The surface this binder covers is mostly helical, with a short strand along one edge, and it mixes hydrophobic patches with polar and charged side chains. It belongs to a plasmid stabilization protein from an unclassified Sulfuricurvum. The binder is a nanobody, which reaches it mainly through the loops CDR1, CDR2 and CDR3.

Target sequence: MNFSVFWTDAAQNDLSTLVEHIYQESPQNARTIFHTIRERSESLNRFPERGRVVPELSDIGLFTYRELIIERWRLIYKIDAHRVFVTALFDSRQNMEDILFQRLIRR

Starting nanobody: QVQLQESGGGLVQAGGSLRVSCAASGRIFSRYAMAWFRQAPGKEREFLAAMDMVGSAEYGDSVRGRFTISRDYAKNSVDLQLDGLRPEDTAVYYCAASRNPLYLSSPENYDYWGQGTQVTVSS

Modelled complex:
């Protein structure tokens, strides 16, 4: 079963911020990680349930969000029928509970 | 938020070349995928080329090998070199931008559009 993969505005902002930051130090590293993230997100068009439920969210009773780990970054997404929505992308060292909770309770 | 303006269109003879340019009103490099589309009367917009936010290019099948997308950092623009032009290349050429990393060949991916520049290729 094939899914359509979409990036929310918030996730698009996350990606731009990540790429701009890395590009200033190393355009080559920025290119590599951008293409890796794009490829990994596109791969969610098949078998999107393979990503684990986000532990920080499941701890507070939210089970609809899953993640892929891409190097030190976490790609957060949810599945709705035959669509996948990438909702966040951030460094695993960030305070994920605050960031994810704020975005998830805002529509 | 970005504003886009195309320039460089005009009348050219078959076999000729033309360079169209898309100037942006804000930082685009490392932030946006940029693309060129064209639309002839009565037809849907056709994908020509895109450059992702890190500078990798892709091309539509009908123009691969004839058109070249490039960035001009000094002018904050994304240009399309049109070589080997034919009468069927006659169209309005549109520049577009998106922060979305996927589906760069789809017009629905793009949120920001220029007003277009006319390219007319005579026999």

Every structure and every change in binding here is computed, not measured. Each step mutates the template, meaning the best nanobody so far. Residues are numbered sequentially along each chain, without an antibody numbering scheme.

## Step 1: Position 54

Q: Binder Val54, in CDR2, rests against target Arg31, Phe34 and His35. What's the likely effect of Val54→Tyr?

A: Likely a large loss in binding. Tyrosine reaches target Val19 and Tyr23 but leaves His35, and CDR1's contacts shift. The ring is probably too big for valine's spot.

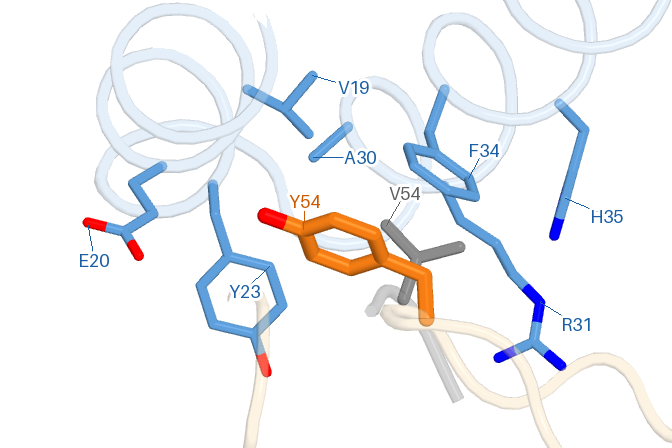
Val54→Tyr near target Val19, Tyr23, Arg31, Phe34 and His35, with the old side chain gray, the new one orange and target residues blue. Dashes in these pictures mark polar contacts in a single prediction; the description keeps to bonds found in a majority of the models.

## Step 2: Positions 27 and 30

Q: In CDR1, Arg27 grazes target Glu20, while Ser30 lies against target Glu20 and Tyr23. How does Arg27→Asn/Ser30→Gly fare compared with the template?

A: It is predicted to fare better, and becomes the new template. Asn27 still only grazes the target, but Gly30's backbone hydrogen-bonds to target Ser16, replacing a bond from binder Arg31. Binder Phe29 settles onto target Tyr23. Glycine may let the loop fit more closely, though either mutation could be responsible.

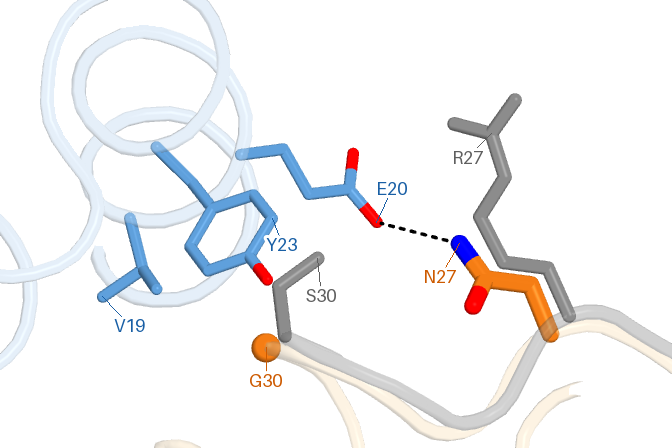
Arg27→Asn/Ser30→Gly beside target Val19, Glu20 and Tyr23.

## Step 3: Position 56

Q: CDR2's Ser56 hydrogen-bonds to target His35. Does Ser56→Leu make a better, worse or equivalent binder?

A: A worse binder, by prediction. Leucine touches the histidine but has no hydroxyl to bond with it, which probably explains the loss.

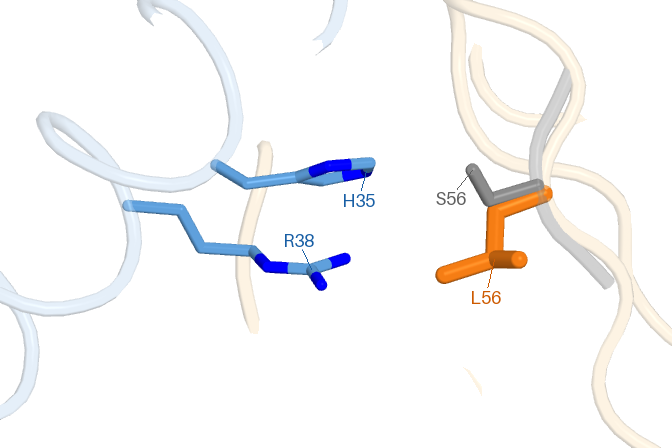
Ser56→Leu beside target His35 and Arg38.

## Step 4: Position 56

Q: The template keeps Ser56 and its bond to target His35. Is Ser56→Thr a gain-of-affinity mutation?

A: No, predicted affinity is about the same, and serine stays. Threonine preserves the bond and adds some packing on the histidine. Taken with the leucine result, this suggests the hydroxyl matters more than bulk.

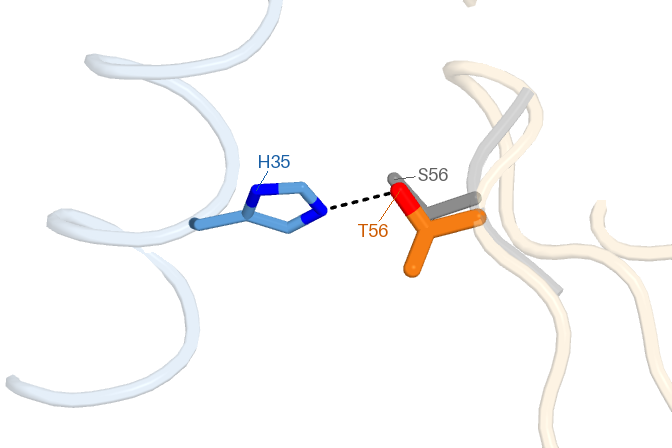
Ser56→Thr next to target His35.

## Step 5: Positions 29 and 31

Q: Binder Phe29 leans on target Tyr23, and binder Arg31 forms a salt bridge with target Glu20. What is Phe29→Leu/Arg31→Phe likely to do?

A: It likely weakens binding greatly. Leu29 finds no lasting contact, and Phe31 touches the glutamate without pairing with its charge. Losing the aromatic packing, the salt bridge or both could account for this.

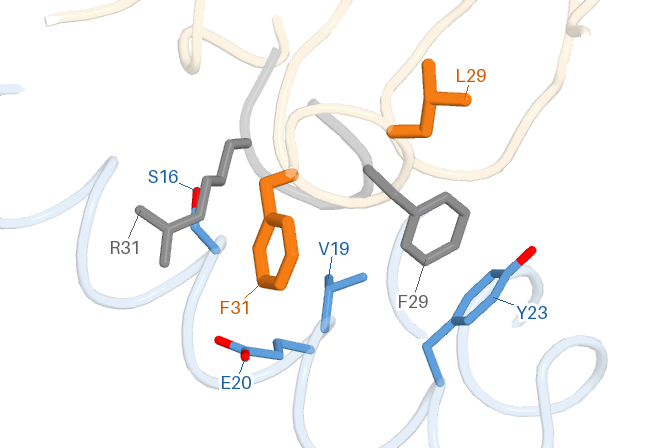
Phe29→Leu/Arg31→Phe with target Ser16, Val19, Glu20 and Tyr23.

## Step 6: Position 101

Q: CDR3's Pro101 nestles among target Trp7, Leu15, Phe34 and Arg38. How does Pro101→Leu compare with the template?

A: It is predicted to fare worse. Leucine loses target Leu15, and its loop neighbor Leu102 comes off target Trp7. Proline's compact ring restricts the backbone, which may shape the loop to suit this largely hydrophobic patch.

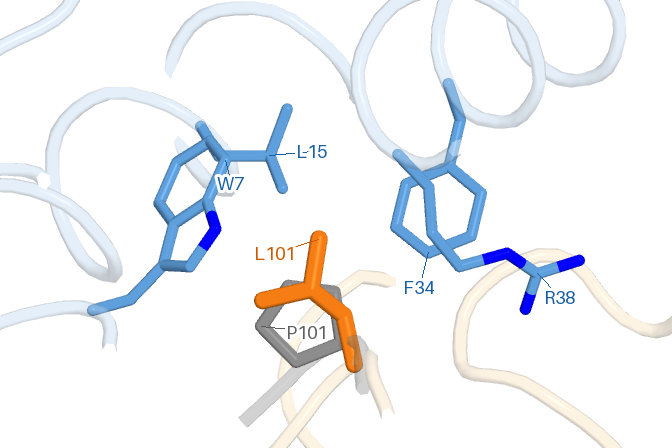
Pro101→Leu among target Trp7, Leu15, Phe34 and Arg38.

## Step 7: Position 99

Q: CDR3's Arg99 touches target Gln12 and hydrogen-bonds to target Asn13. Is the Arg99→Ala binder better, worse or equivalent?

A: Equivalent in the prediction, so the template stands. Alanine gives up the bond but still touches the glutamine, suggesting that arginine's charged tip brings little net benefit.

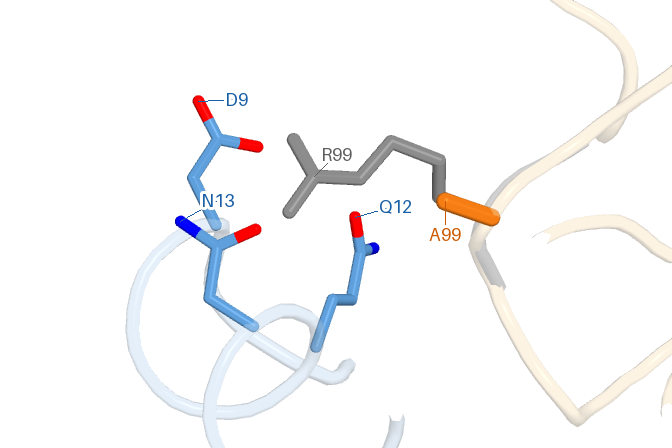
Arg99→Ala near target Asp9, Gln12 and Asn13.

## Step 8: Position 99

Q: Binder Arg99 still contacts target Gln12 and Asn13. Does Arg99→Ile raise affinity?

A: Yes, predicted affinity improves, and this becomes the template. Isoleucine lies against target Gln12, Asn13 and Ser16. Elsewhere, binder Gly30 gains a backbone-to-backbone hydrogen bond with target Glu20, and binder Val54 reaches target Ala30. A branched hydrophobic side chain probably covers this stretch of helix better than arginine or alanine, since even polar residues offer carbon atoms to pack against.

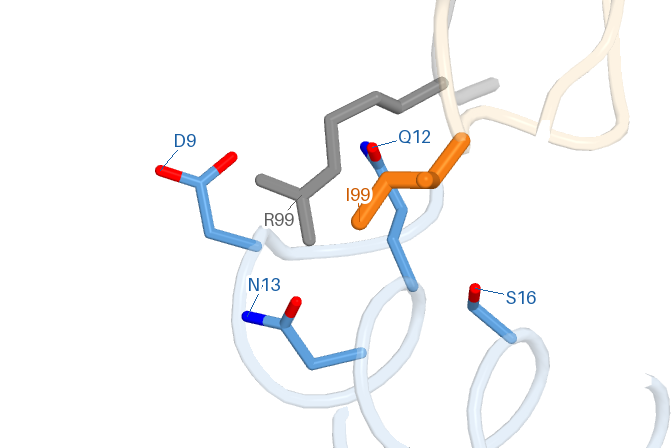
Arg99→Ile near target Asp9, Gln12, Asn13 and Ser16.

## Step 9: Positions 30 and 103

Q: Binder Gly30 hydrogen-bonds to the backbone of target Glu20, and CDR3's Tyr103 to that of target Val5. What's the likely effect of Gly30→Ser/Tyr103→Asp?

A: Likely a large loss in binding. The nanobody cannot be placed reliably, so no contacts explain the result. Serine may constrain CDR1, or aspartate may be unable to replace tyrosine's bond to the strand.

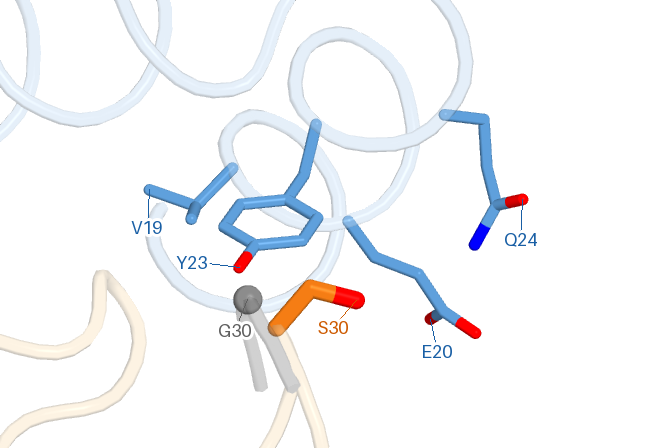
Gly30→Ser beside target Val19, Glu20, Tyr23 and Gln24.

## Step 10: Position 30

Q: Binder Gly30 meets target Glu20 backbone to backbone. How does Gly30→Leu fare against the template?

A: It is expected to fare worse. Leucine presses on target Glu20 and Tyr23, but its backbone bond moves to target Ser16, and framework Arg71 loses a hydrogen bond to target Tyr23. A side chain here seems to nudge the loop out of its preferred fit.

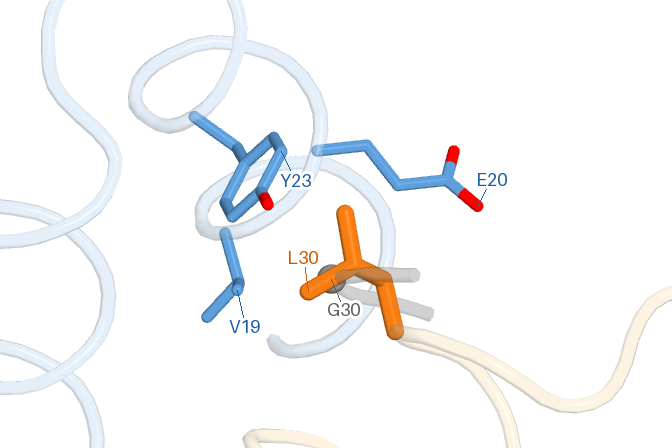
Gly30→Leu beside target Val19, Glu20 and Tyr23.

## Step 11: Positions 54 and 102

Q: Binder Val54 sits against target Ala30, Arg31, Phe34 and His35, and CDR3's Leu102 against target Val5, Trp7, Arg38 and Glu42. Is Val54→Ser/Leu102→Ile better, worse or equivalent?

A: A far worse binder, as modelled, with no dependable placement on the target. Serine removes hydrophobic surface, while isoleucine branches closer to the backbone than leucine. Either could spoil the packing.

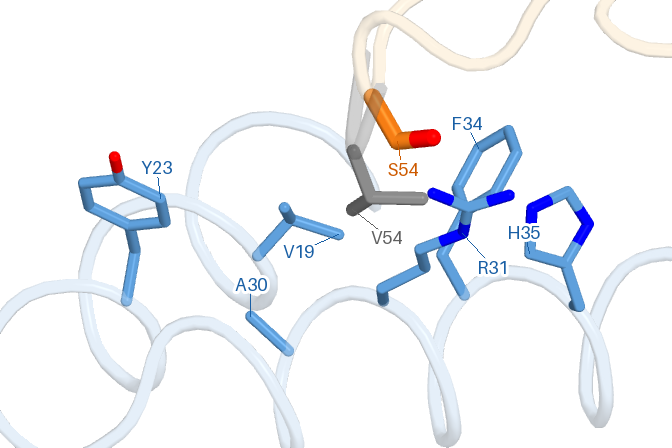
Val54→Ser among target Ala30, Arg31, Phe34 and His35.

## Step 12: Positions 53 and 100

Q: CDR2's Met53 touches target Val19 and Phe34, and the backbone of CDR3's Asn100 hydrogen-bonds to target Gln12. Does Met53→Ile/Asn100→Gln gain affinity?

A: No, it reduces predicted affinity. Ile53 keeps methionine's partners, while Gln100 trades the backbone bond for a bond to target Asn13. CDR3 gathers around target Gln12, but binder Gly30 and Val54 lose their backbone bonds. The local gains may cost the other loops their fit.

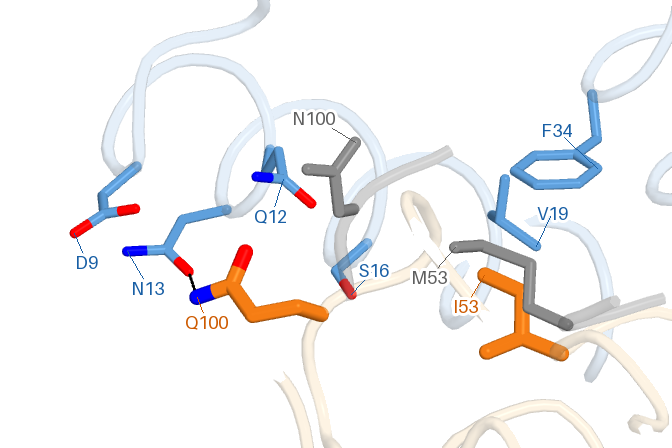
Met53→Ile/Asn100→Gln with target Gln12, Asn13, Val19 and Phe34.

## Step 13: Positions 31 and 103

Q: Binder Arg31 lies along target Glu20 and bonds through its backbone to target Ser16; binder Tyr103 bonds to target Val5. What should we expect from Arg31→Tyr/Tyr103→Phe?

A: Likely a large loss in binding, and no trustworthy structure emerges. The pair removes a positive charge near the glutamate and the hydroxyl of Tyr103. Both might matter, but their effects cannot be separated.

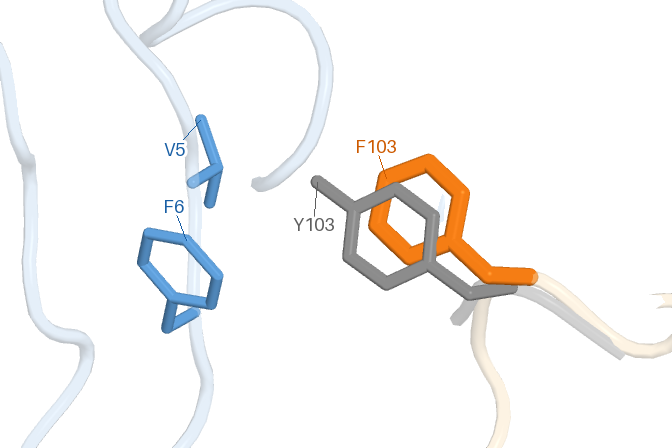
Tyr103→Phe, laid onto the template's pose, near target Val5 and Phe6.

## Step 14: Positions 54 and 100

Q: Binder Val54 fits against target Ala30, Arg31, Phe34 and His35, and binder Asn100 against target Gln12. How does Val54→Ile/Asn100→Asp fare?

A: Far worse than the template, by prediction, with its position on the target uncertain. Isoleucine might crowd a tight site, or the new negative charge might sit poorly near target Asp9. There are no contacts to test either idea.

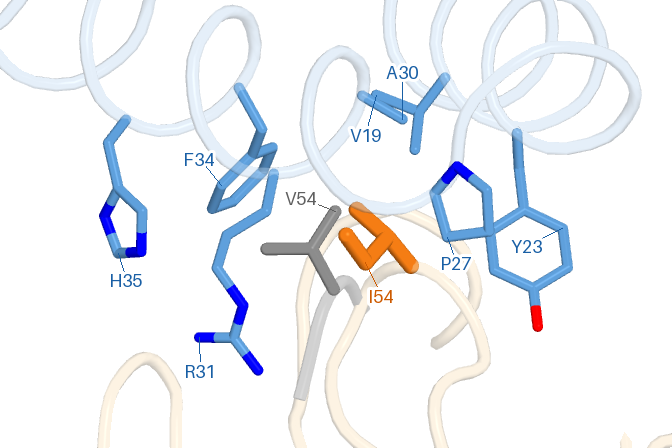
Val54→Ile among target Ala30, Arg31, Phe34 and His35.

## Step 15: Position 54

Q: Besides packing against that helix, binder Val54 makes a backbone hydrogen bond to target Arg31. Does Val54→Thr give a better, worse or equivalent binder?

A: A worse one, as computed. Threonine loses that bond and the contact with target His35, and binder Asp52 loses its salt bridge to target Arg38. Because threonine is shaped much like valine, its polar hydroxyl is the probable cause.

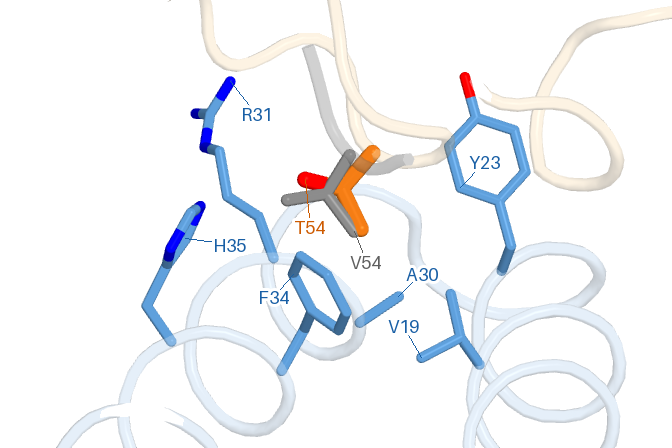
Val54→Thr among target Ala30, Arg31, Phe34 and His35.

## Step 16: Positions 99 and 101

Q: Binder Ile99 covers target Gln12, Asn13 and Ser16, while binder Pro101 meets target Trp7, Leu15 and Phe34. Does Ile99→Gln/Pro101→Leu improve affinity?

A: No, predicted affinity falls sharply. Leu101 keeps proline's partners, but Gln99 only brushes target Gln12. The leucine was already unfavorable alone, and losing isoleucine's packing plausibly adds to the cost.

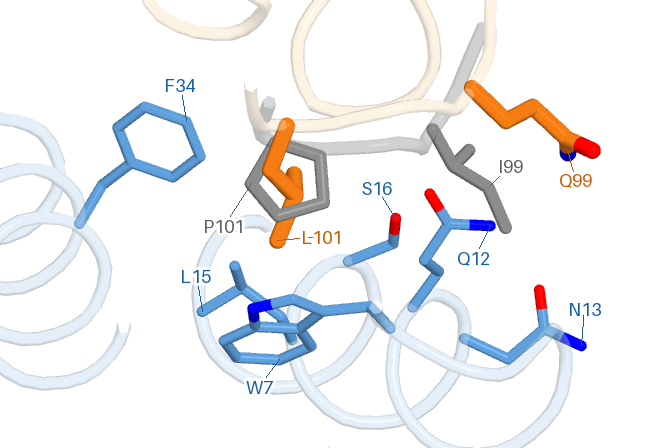
Ile99→Gln/Pro101→Leu with target Trp7, Gln12, Asn13, Leu15, Ser16 and Phe34.

## Step 17: Position 52

Q: CDR2's Asp52 touches target Phe34, hydrogen-bonds to target His35 and forms a salt bridge with target Arg38. What's the likely effect of Asp52→Ser?

A: Likely a large loss in binding. Serine retains only the phenylalanine contact. Binder Glu58 picks up a salt bridge to the arginine without rescuing the design, which suggests that the exact placement of the negative charge matters.

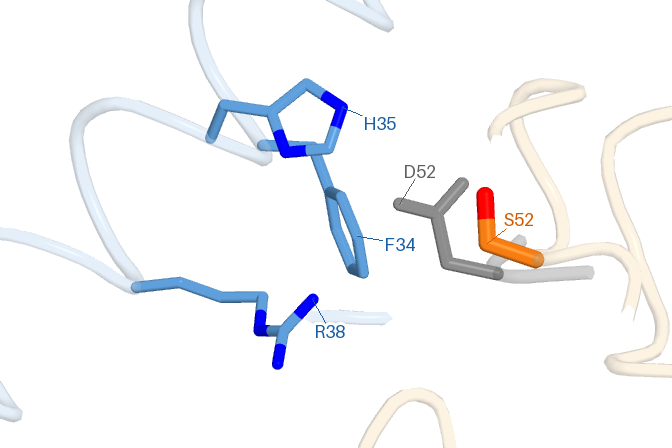
Asp52→Ser facing target Phe34, His35 and Arg38.

## Step 18: Positions 52 and 103

Q: Binder Asp52 engages target His35 and Arg38, and binder Tyr103 bonds to target Val5. How does Asp52→Leu/Tyr103→His compare with the template?

A: It is predicted to fare far worse, and yields no convincing complex. Leucine cannot make aspartate's polar interactions, so the loss agrees with the serine result, though the shorter histidine may contribute too.

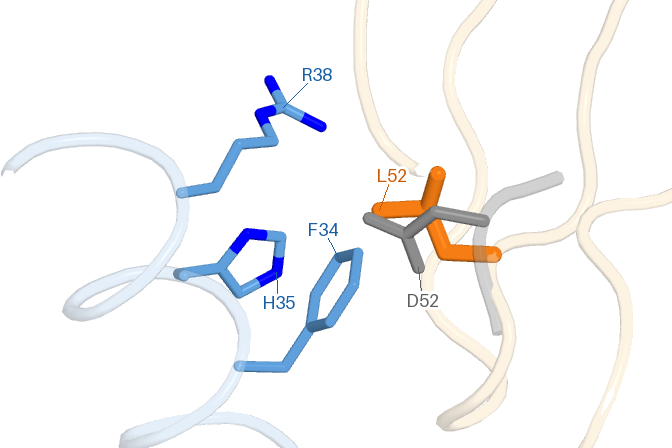
Asp52→Leu facing target Phe34, His35 and Arg38.

## Step 19: Positions 27 and 54

Q: In the template, Asn27 hydrogen-bonds to target Glu20, and Val54 contacts target Ala30, Arg31, Phe34 and His35. Is Asn27→Arg/Val54→Thr better, worse or equivalent?

A: A worse binder, by prediction. Arg27 forms a salt bridge with the glutamate, but Thr54 again loses target His35. Threonine alone was also unfavorable, and the new bridge apparently does not make up for it.

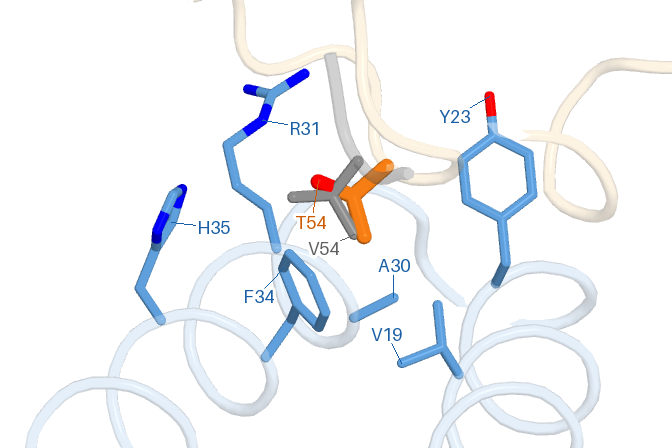
Val54→Thr near target Ala30, Arg31, Phe34 and His35.

## What this target wants

The best design is the template from step 8. It carries Arg27→Asn/Ser30→Gly/Arg99→Ile and is predicted to bind better than the starting nanobody, with a confidently modelled interface.

Final sequence: QVQLQESGGGLVQAGGSLRVSCAASGNIFGRYAMAWFRQAPGKEREFLAAMDMVGSAEYGDSVRGRFTISRDYAKNSVDLQLDGLRPEDTAVYYCAASINPLYLSSPENYDYWGQGTQVTVSS

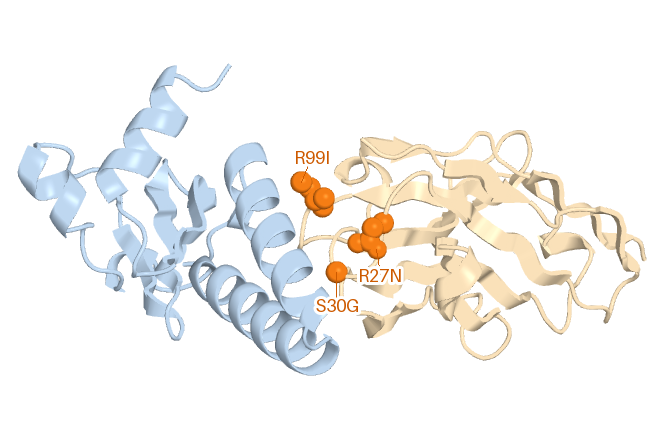
The whole final complex, with the target pale blue, the binder pale orange and side chains that differ from the start as orange spheres.

In CDR2, the predictions favor an acidic Asp52 facing target His35 and Arg38, a small hydrophobic Val54 beside target Phe34, and a hydroxyl at position 56, from serine or threonine, for target His35. Binder Met53 adds hydrophobic packing on target Val19 and Phe34.

In CDR3, they favor a branched hydrophobic Ile99 against the helix around target Gln12 and a compact Pro101 by target Trp7 and Leu15. Binder Asn100, Leu102 and Tyr103 look worth keeping, although they, like Met53, were only mutated alongside other residues.

In CDR1, they favor glycine at position 30, where the backbone approaches target Glu20. Paired mutations give weaker support to a polar Asn27, an aromatic Phe29 and a positive Arg31 on the binder.

The changes to avoid, by these predictions, are removing the charge at binder position 52, making 54 bulky or polar, and putting leucine at 30, 56 or 101. Several such variants gain new contacts yet are expected to bind less well, so weigh each new contact against what the rest of the interface gives up.